The target is a bacterial DUF3126 domain-containing protein.

Target sequence: MAFEKAEIVKIQDYLQKKFGNPGITLRDRKVEDSMEVLINGEFIAVIYKDVDEGETSYDLNMSILDIDVDGE

Starting binder sequence: SIKVKNVFIGVDEKNNIARIFLKVNGKRVAFEADLDDIKDFLAAPVGTVEVDYKGLILRITKEDEDDYYRYTVEVLNQ

Co-folded model of the target and the binder:
């Protein structure tokens, strides 16, 4: 199930407030049940939408890989 | 049997990698693939690509649905 446009705005507003960062935006890649999370245009995470028995929740999933923490 | 679903692929151009997110037996995981190996798949409206996750060979298929693309995945070597 795709995200509603109003839904995207609400999630984006929540994240900006929660993290204190107005540079957080969502980008729709038209992939089922998921959205990109960007900070100042840089992809950092994915939002997954989960609907279970009419209840909706969202998971923010940020990958932190060995290459991210090892540097160089 | 190993159940894999919920594929999302994000592009990290700075590191020239594709960040692959999926669920393996109910657990969300992420790993990287060389962007050069996957970028044609990402640009095309339909197609398949194979990626290696901890020895599992995963075939990811992009399908065109009404308002969105659906990624499906199968484990080839279980």
């Amino acid at each position: 199930m795709a995200f509603e446009k109003a839904e995207i705005v609400k999630i984006q507003d929540y994240l900006q407030k929660k993290f204190g960062n107005p540079g957080i935006t969502l980008r729709d890649r038209k992939v089922e049940d998921s959205m990109e999370v960007l900070i100042n245009g840089e992809f950092i995470a994915v939002i997954y939408k989960d609907v279970d028995e009419g209840e909706t929740s969202y998971d923010l999933n940020m990958s932190i890989l060995d290459i991210d923490v090892d540097g160089e | 049997s190993i159940k894999v679903k919920n594929v999302f692929i994000g592009v990290d151009e700075k590191n020239n990698i594709a960040r692959i997110f999926l669920k393996v037996n109910g657990k969300r995981v992420a790993f990287e693939a060389d962007l050069d190996d996957i970028k044609d798949f990402l640009a095309a409206p339909v197609g398949t690509v194979e990626v290696d996750y901890k020895g599992l060979i995963l075939r990811i298929t992009k399908e065109d649905e009404d308002d969105y693309y659906r990624y499906t995945v199968e484990v080839l070597n279980q």

All structures and outcomes here are predictions from computer models, with no experimental test behind them.

## Design 1

Mutating the binder's isoleucine 9 to leucine gives a predicted loss. Ile9, in the first strand, has no stable contact with the target, yet with leucine the binder cannot be placed reliably. The contacts do not explain this, and the starting design remains the reference.

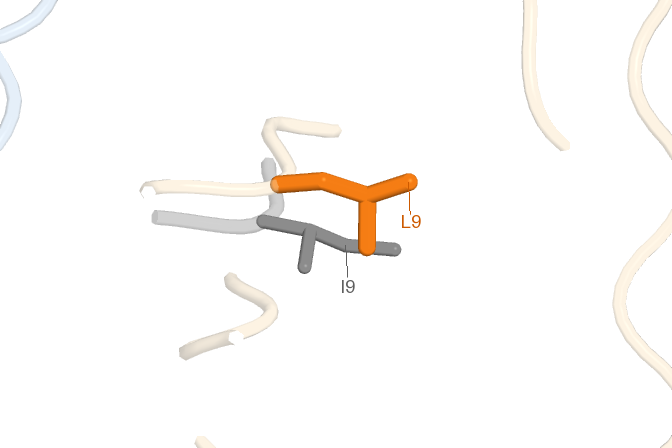
Isoleucine 9 to leucine, with no target residue near enough to draw; close-ups show old side chains in gray, new ones in orange and target residues in blue. Dashes in these pictures mark polar contacts in a single prediction; the text goes by what most predictions agree on, which may be fewer bonds.

## Design 2

Phenylalanine 8 to leucine, with valine 46 to threonine, comes out ahead in the prediction. In the first strand, Phe8 lies against the target's Val31, Ser34, Glu36, Val46 and Tyr48. The smaller Leu8 keeps only Val46 and Tyr48, while the binder's Asp12 gains contact with target Phe43. Binder position 46, in a loop, has no lasting contact either way. A compact hydrophobic group seems sufficient at position 8, though neither mutation can take sole credit. Both enter the reference.

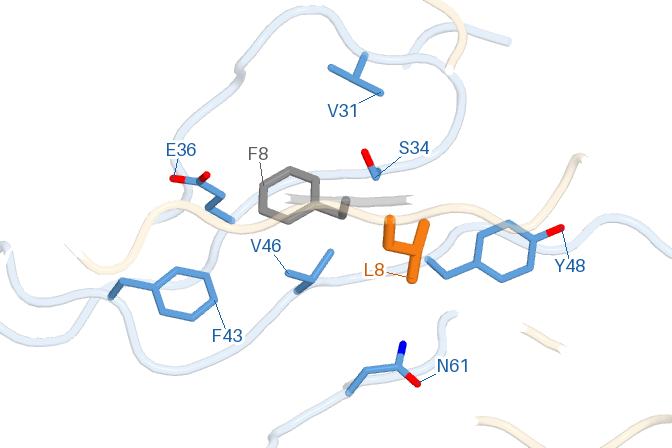
Phenylalanine 8 to leucine, among target residues including Val31, Val46 and Tyr48.

## Design 3

Arginine 28 to tyrosine plus glutamate 32 to aspartate produces a large predicted loss. In the binder's third strand, Arg28 forms a salt bridge with target Asp59 and a hydrogen bond with Asn61, while Glu32 rests against target Leu65. The variant has no dependable placement. Losing the positive charge opposite Asp59 may be responsible, but the shorter side chain at 32 could contribute.

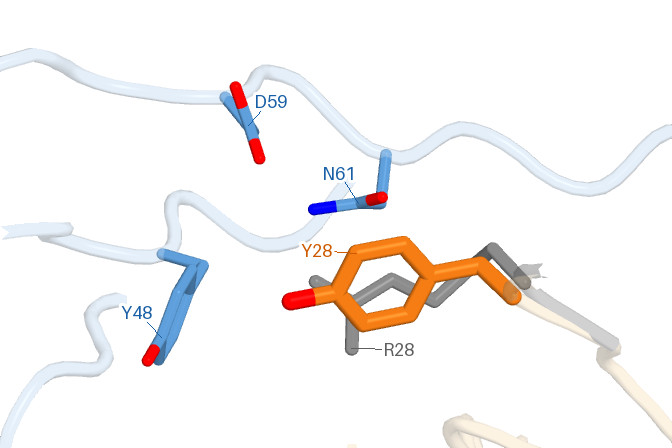
Arginine 28 to tyrosine, overlaid on the reference pose beside target Tyr48, Asp59 and Asn61.

## Design 4

Isoleucine 9 to leucine, now on the updated reference, falls far behind in the prediction. Here Ile9 grazes the target's Glu36 and Val46, and with leucine the binder's position is again uncertain. Such faint contacts do not account for the result.

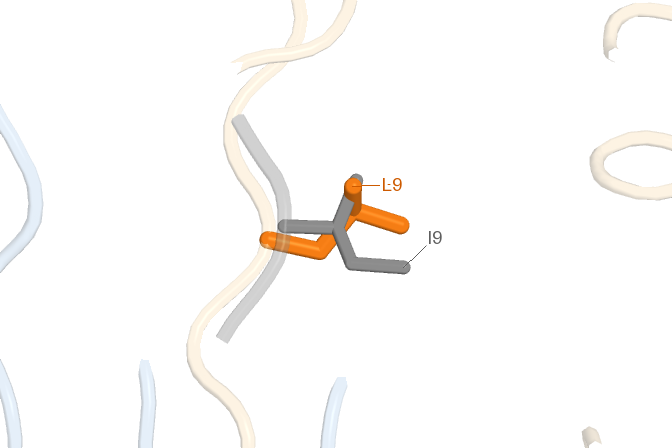
Isoleucine 9 to leucine, with no target residue within drawing range.

## Design 5

Combining aspartate 12 to threonine with arginine 70 to tyrosine is predicted to be very harmful. Asp12, in the first strand, touches target Phe43, though it sits near the like-charged Asp68. Arg70, in the sixth strand, pairs with the target's Glu32. No reliable complex emerges. Plausibly, losing that salt bridge outweighs any relief of repulsion, but the two effects cannot be separated.

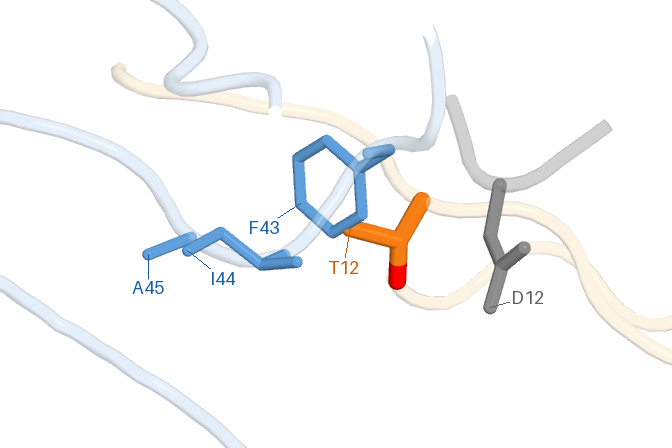
Aspartate 12 to threonine, superimposed on the reference pose near target Phe43, Ile44 and Ala45.

## Design 6

Valine 11 to aspartate is predicted to weaken binding. Val11, in the first strand, leans on target Arg29 and makes backbone hydrogen bonds to Arg27 and Glu36. Aspartate gains a salt bridge with Arg29, but loses those hydrogen bonds and brings a negative charge close to Glu36. The trade appears poor where the target presents both charges side by side.

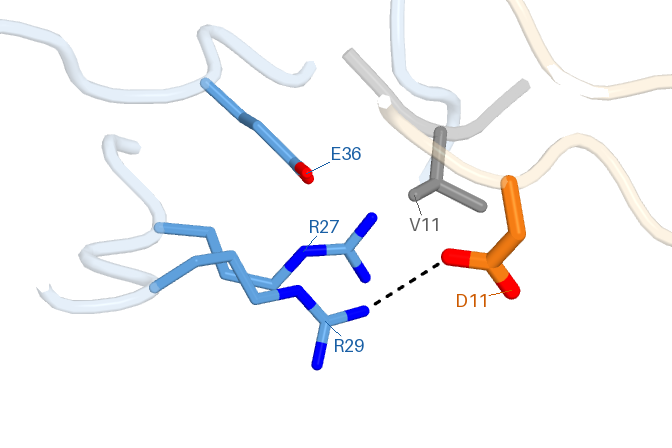
Valine 11 to aspartate, with target Arg27, Arg29 and Glu36.

## Design 7

A large predicted loss follows glutamate 13 to tyrosine together with asparagine 15 to leucine. In this binder loop, Glu13 forms salt bridges with the target's Arg27 and Arg29, and Asn15 touches its Ile67. The variant finds no convincing position. Tyrosine cannot balance the arginines' charge, a likely cost, though leucine may share the blame.

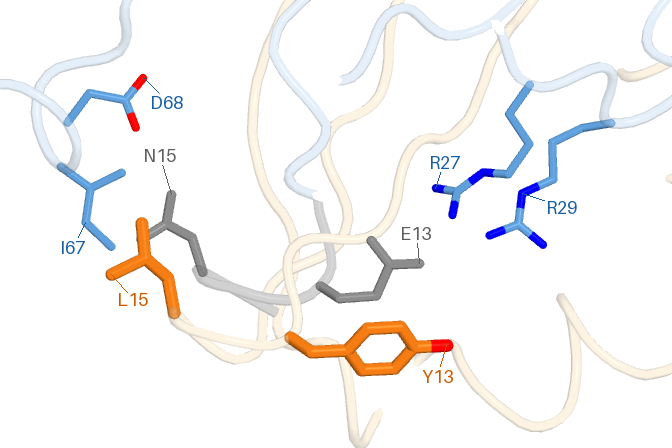
Glutamate 13 to tyrosine and asparagine 15 to leucine, near target Arg27, Arg29, Ile67 and Asp68.

## Design 8

Asparagine 6 to tryptophan comes out far behind in the prediction. Asn6, in a loop, hydrogen-bonds to target Tyr48, and with tryptophan the modelled arrangement becomes unreliable. The bulky ring may disrupt that bond or crowd the site.

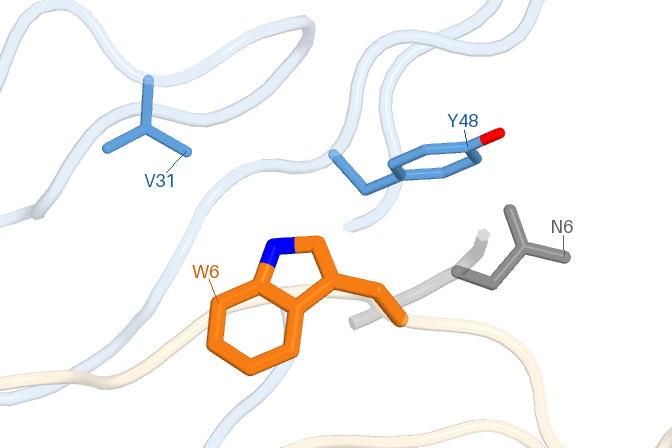
Asparagine 6 to tryptophan, laid over the reference pose beside target Val31 and Tyr48.

## Design 9

Valine 29 to threonine with glutamate 32 to alanine yields a predicted gain. Both lie in the binder's third strand, where position 29 has no stable target contact before or after. Glu32 lies against target Leu65, which alanine only brushes. Removing a charge beside a hydrophobic residue may help, and the binder's Asp12 is also no longer close to target Asp68. Neither mutation is tested alone, and both join the reference.

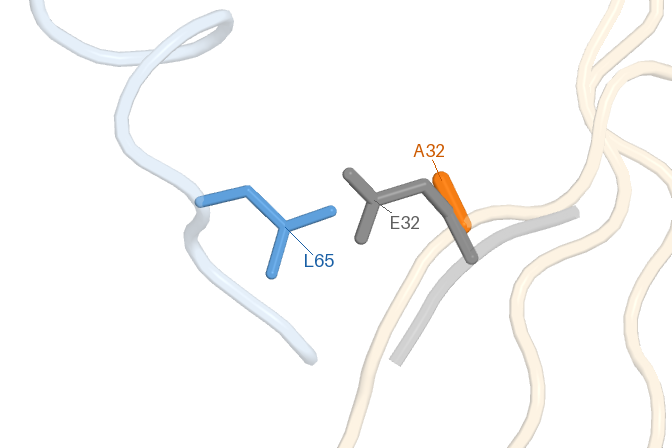
Glutamate 32 to alanine, next to target Leu65.

## Design 10

Arginine 19 to glutamate is predicted to weaken binding sharply. From the second strand, Arg19 lies against target Phe43, hydrogen-bonds to the side chain and backbone of Ser63, and forms a salt bridge with Asp68. With glutamate, no trustworthy pose remains. Charge reversal probably removes this network and repels Asp68.

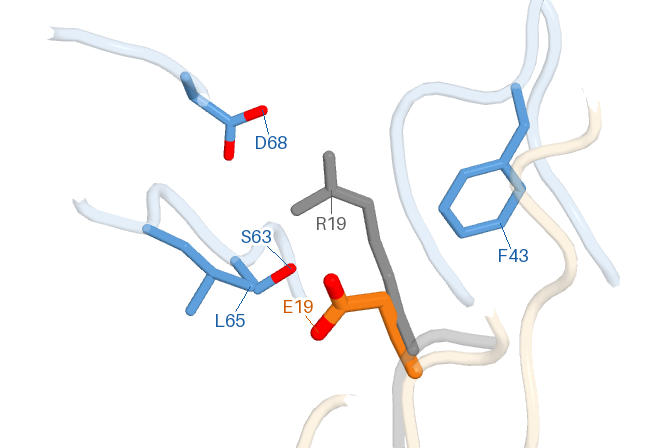
Arginine 19 to glutamate, overlaid on the reference pose with target Phe43, Ser63, Leu65 and Asp68.

## Design 11

Isoleucine 9 to serine alongside glutamate 13 to glutamine brings a large predicted loss. Ile9 only skims target Glu36 and Val46, whereas Glu13 pairs with Arg27 and Arg29. The variant cannot be positioned with confidence. Glutamine keeps glutamate's shape without its charge, which suggests the charge matters, although losing hydrophobic bulk at 9 could also hurt.

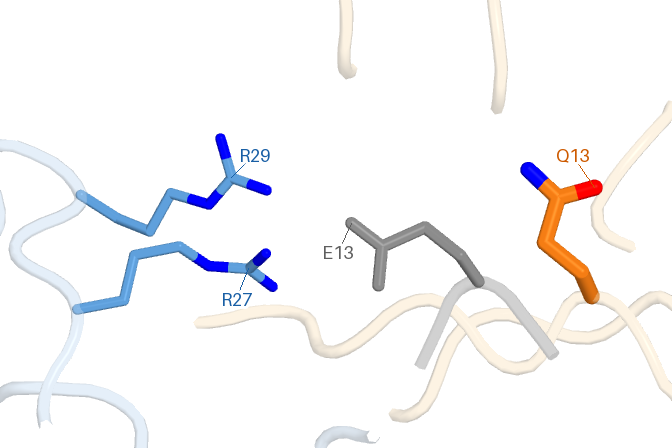
Glutamate 13 to glutamine, facing target Arg27 and Arg29.

## Design 12

On the present reference, isoleucine 9 to leucine is predicted to be helpful. Leucine keeps the faint contacts with target Glu36 and Val46 and adds equally faint ones with Arg29 and Val31. These hardly explain the reversal from Designs 1 and 4. The effect may depend on the mutations made since, or reflect variability in the prediction. Leu9 is carried forward.

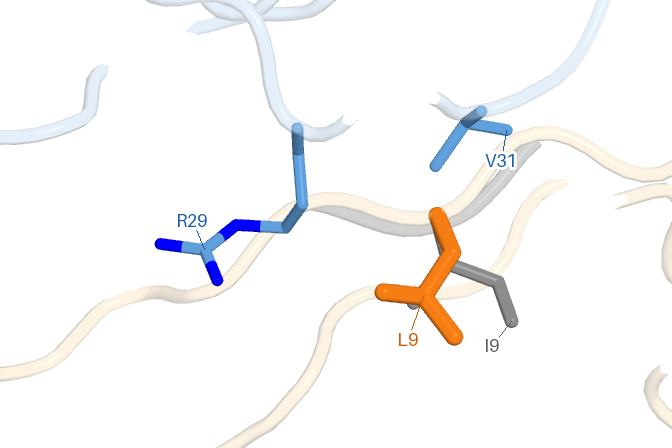
Isoleucine 9 to leucine, near target Arg29 and Val31.

## Design 13

Tyrosine 69 to isoleucine is predicted to be very harmful. Tyr69, in the sixth strand, rests against target Lys30 and makes backbone-to-backbone hydrogen bonds with Lys30 and Glu32. Isoleucine instead has a backbone hydrogen bond to target Asp33. The side chain may therefore help hold this strand in register with the target's loop.

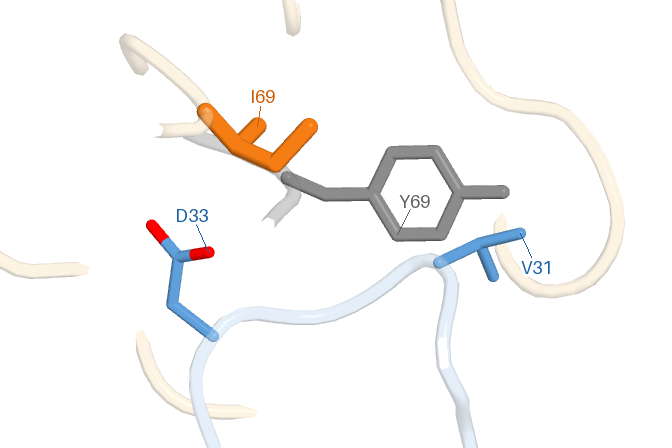
Tyrosine 69 to isoleucine, with the old binder laid onto the new pose near target Val31 and Asp33.

## Design 14

Glutamate 13 to phenylalanine with arginine 28 to glutamine ends up far behind in the prediction. Phe13 merely grazes target Arg27 and Arg29, and both salt bridges disappear. Gln28 preserves arginine's hydrogen bond to target Asn61 and sits snugly against that residue. This points toward the lost charge at 13, consistent with Designs 7 and 11, although that position is never mutated alone.

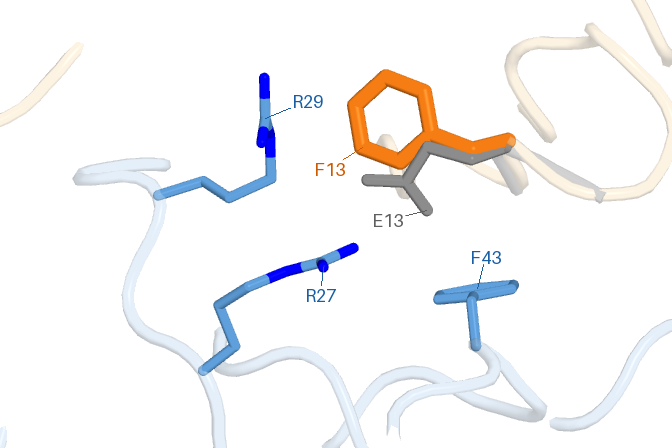
Glutamate 13 to phenylalanine, with target Arg27, Arg29 and Phe43.

## Design 15

Pairing glycine 10 to alanine with tyrosine 69 to phenylalanine gives a large predicted loss. In the first strand, alanine makes firmer contact with target Glu36 and Phe43 than glycine does. However, Phe69 retains none of tyrosine's target contacts, and the binder's Arg19 loses its hydrogen bonds to target Ser63. The added methyl group, the missing hydroxyl or both may shift the binder.

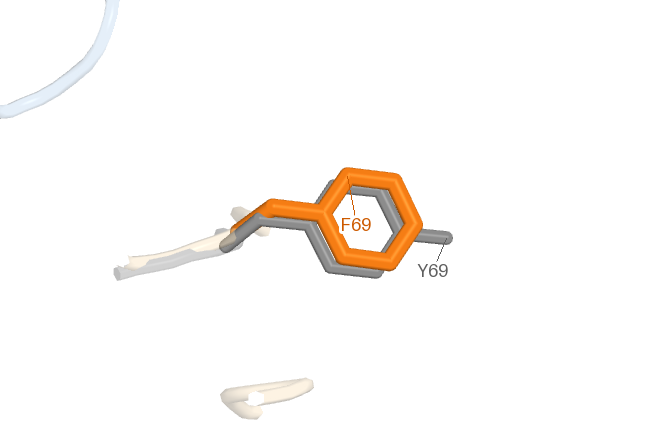
Tyrosine 69 to phenylalanine, with the old binder laid onto the new pose and no target residue close enough to show.

## Design 16

Asparagine 25 to aspartate is predicted to strengthen binding. Neither residue at this loop position makes a lasting target contact, so the contacts offer no explanation. This design becomes the reference.

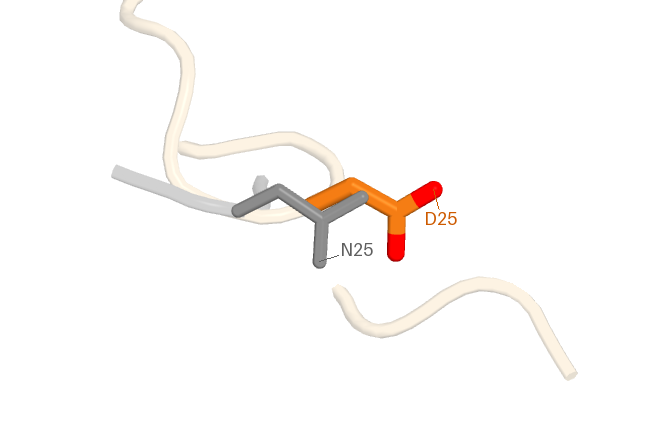
Asparagine 25 to aspartate, with no target residue near enough to appear.

## What the predictions favor

Design 16 is the best overall, far ahead of the start in the prediction and with a confidently modelled interface. It carries the new Leu8, Leu9, Asp25, Thr29, Ala32 and Thr46.

Final binder sequence: SIKVKNVLLGVDEKNNIARIFLKVDGKRTAFAADLDDIKDFLAAPTGTVEVDYKGLILRITKEDEDDYYRYTVEVLNQ

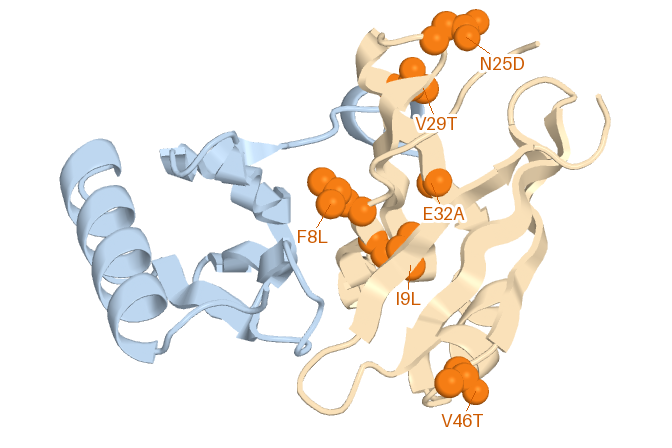
The final complex, with the target pale blue, the binder pale orange and side chains that differ from the start as orange spheres.

The predictions favor matching the target's scattered charges. The binder offers Glu13 to Arg27 and Arg29, Lys14 to Glu42, Arg19 to Asp68 and Ser63, Arg28 to Asp59 and Asn61, and Arg70 to the target's Glu32. Of these, only Arg19 is tested by a single mutation.

Hydrophobic binder side chains cover the patches between: Leu8 meets the target's Val46 and Tyr48, Phe21 meets Val46 and Met62, and Tyr71 meets Val31. Backbone hydrogen bonds from binder Val11 and Tyr69 also support the interface, and tyrosine is the preferred residue among those tried at 69.

On the binder, the predictions argue against reversing the charge at 19, adding an acid at 11 or placing tryptophan at 6, and less directly against removing the charges at 13, 28 and 70. The predicted gains come from modest mutations at the margins of the interface or away from it, with the main charge pairs preserved.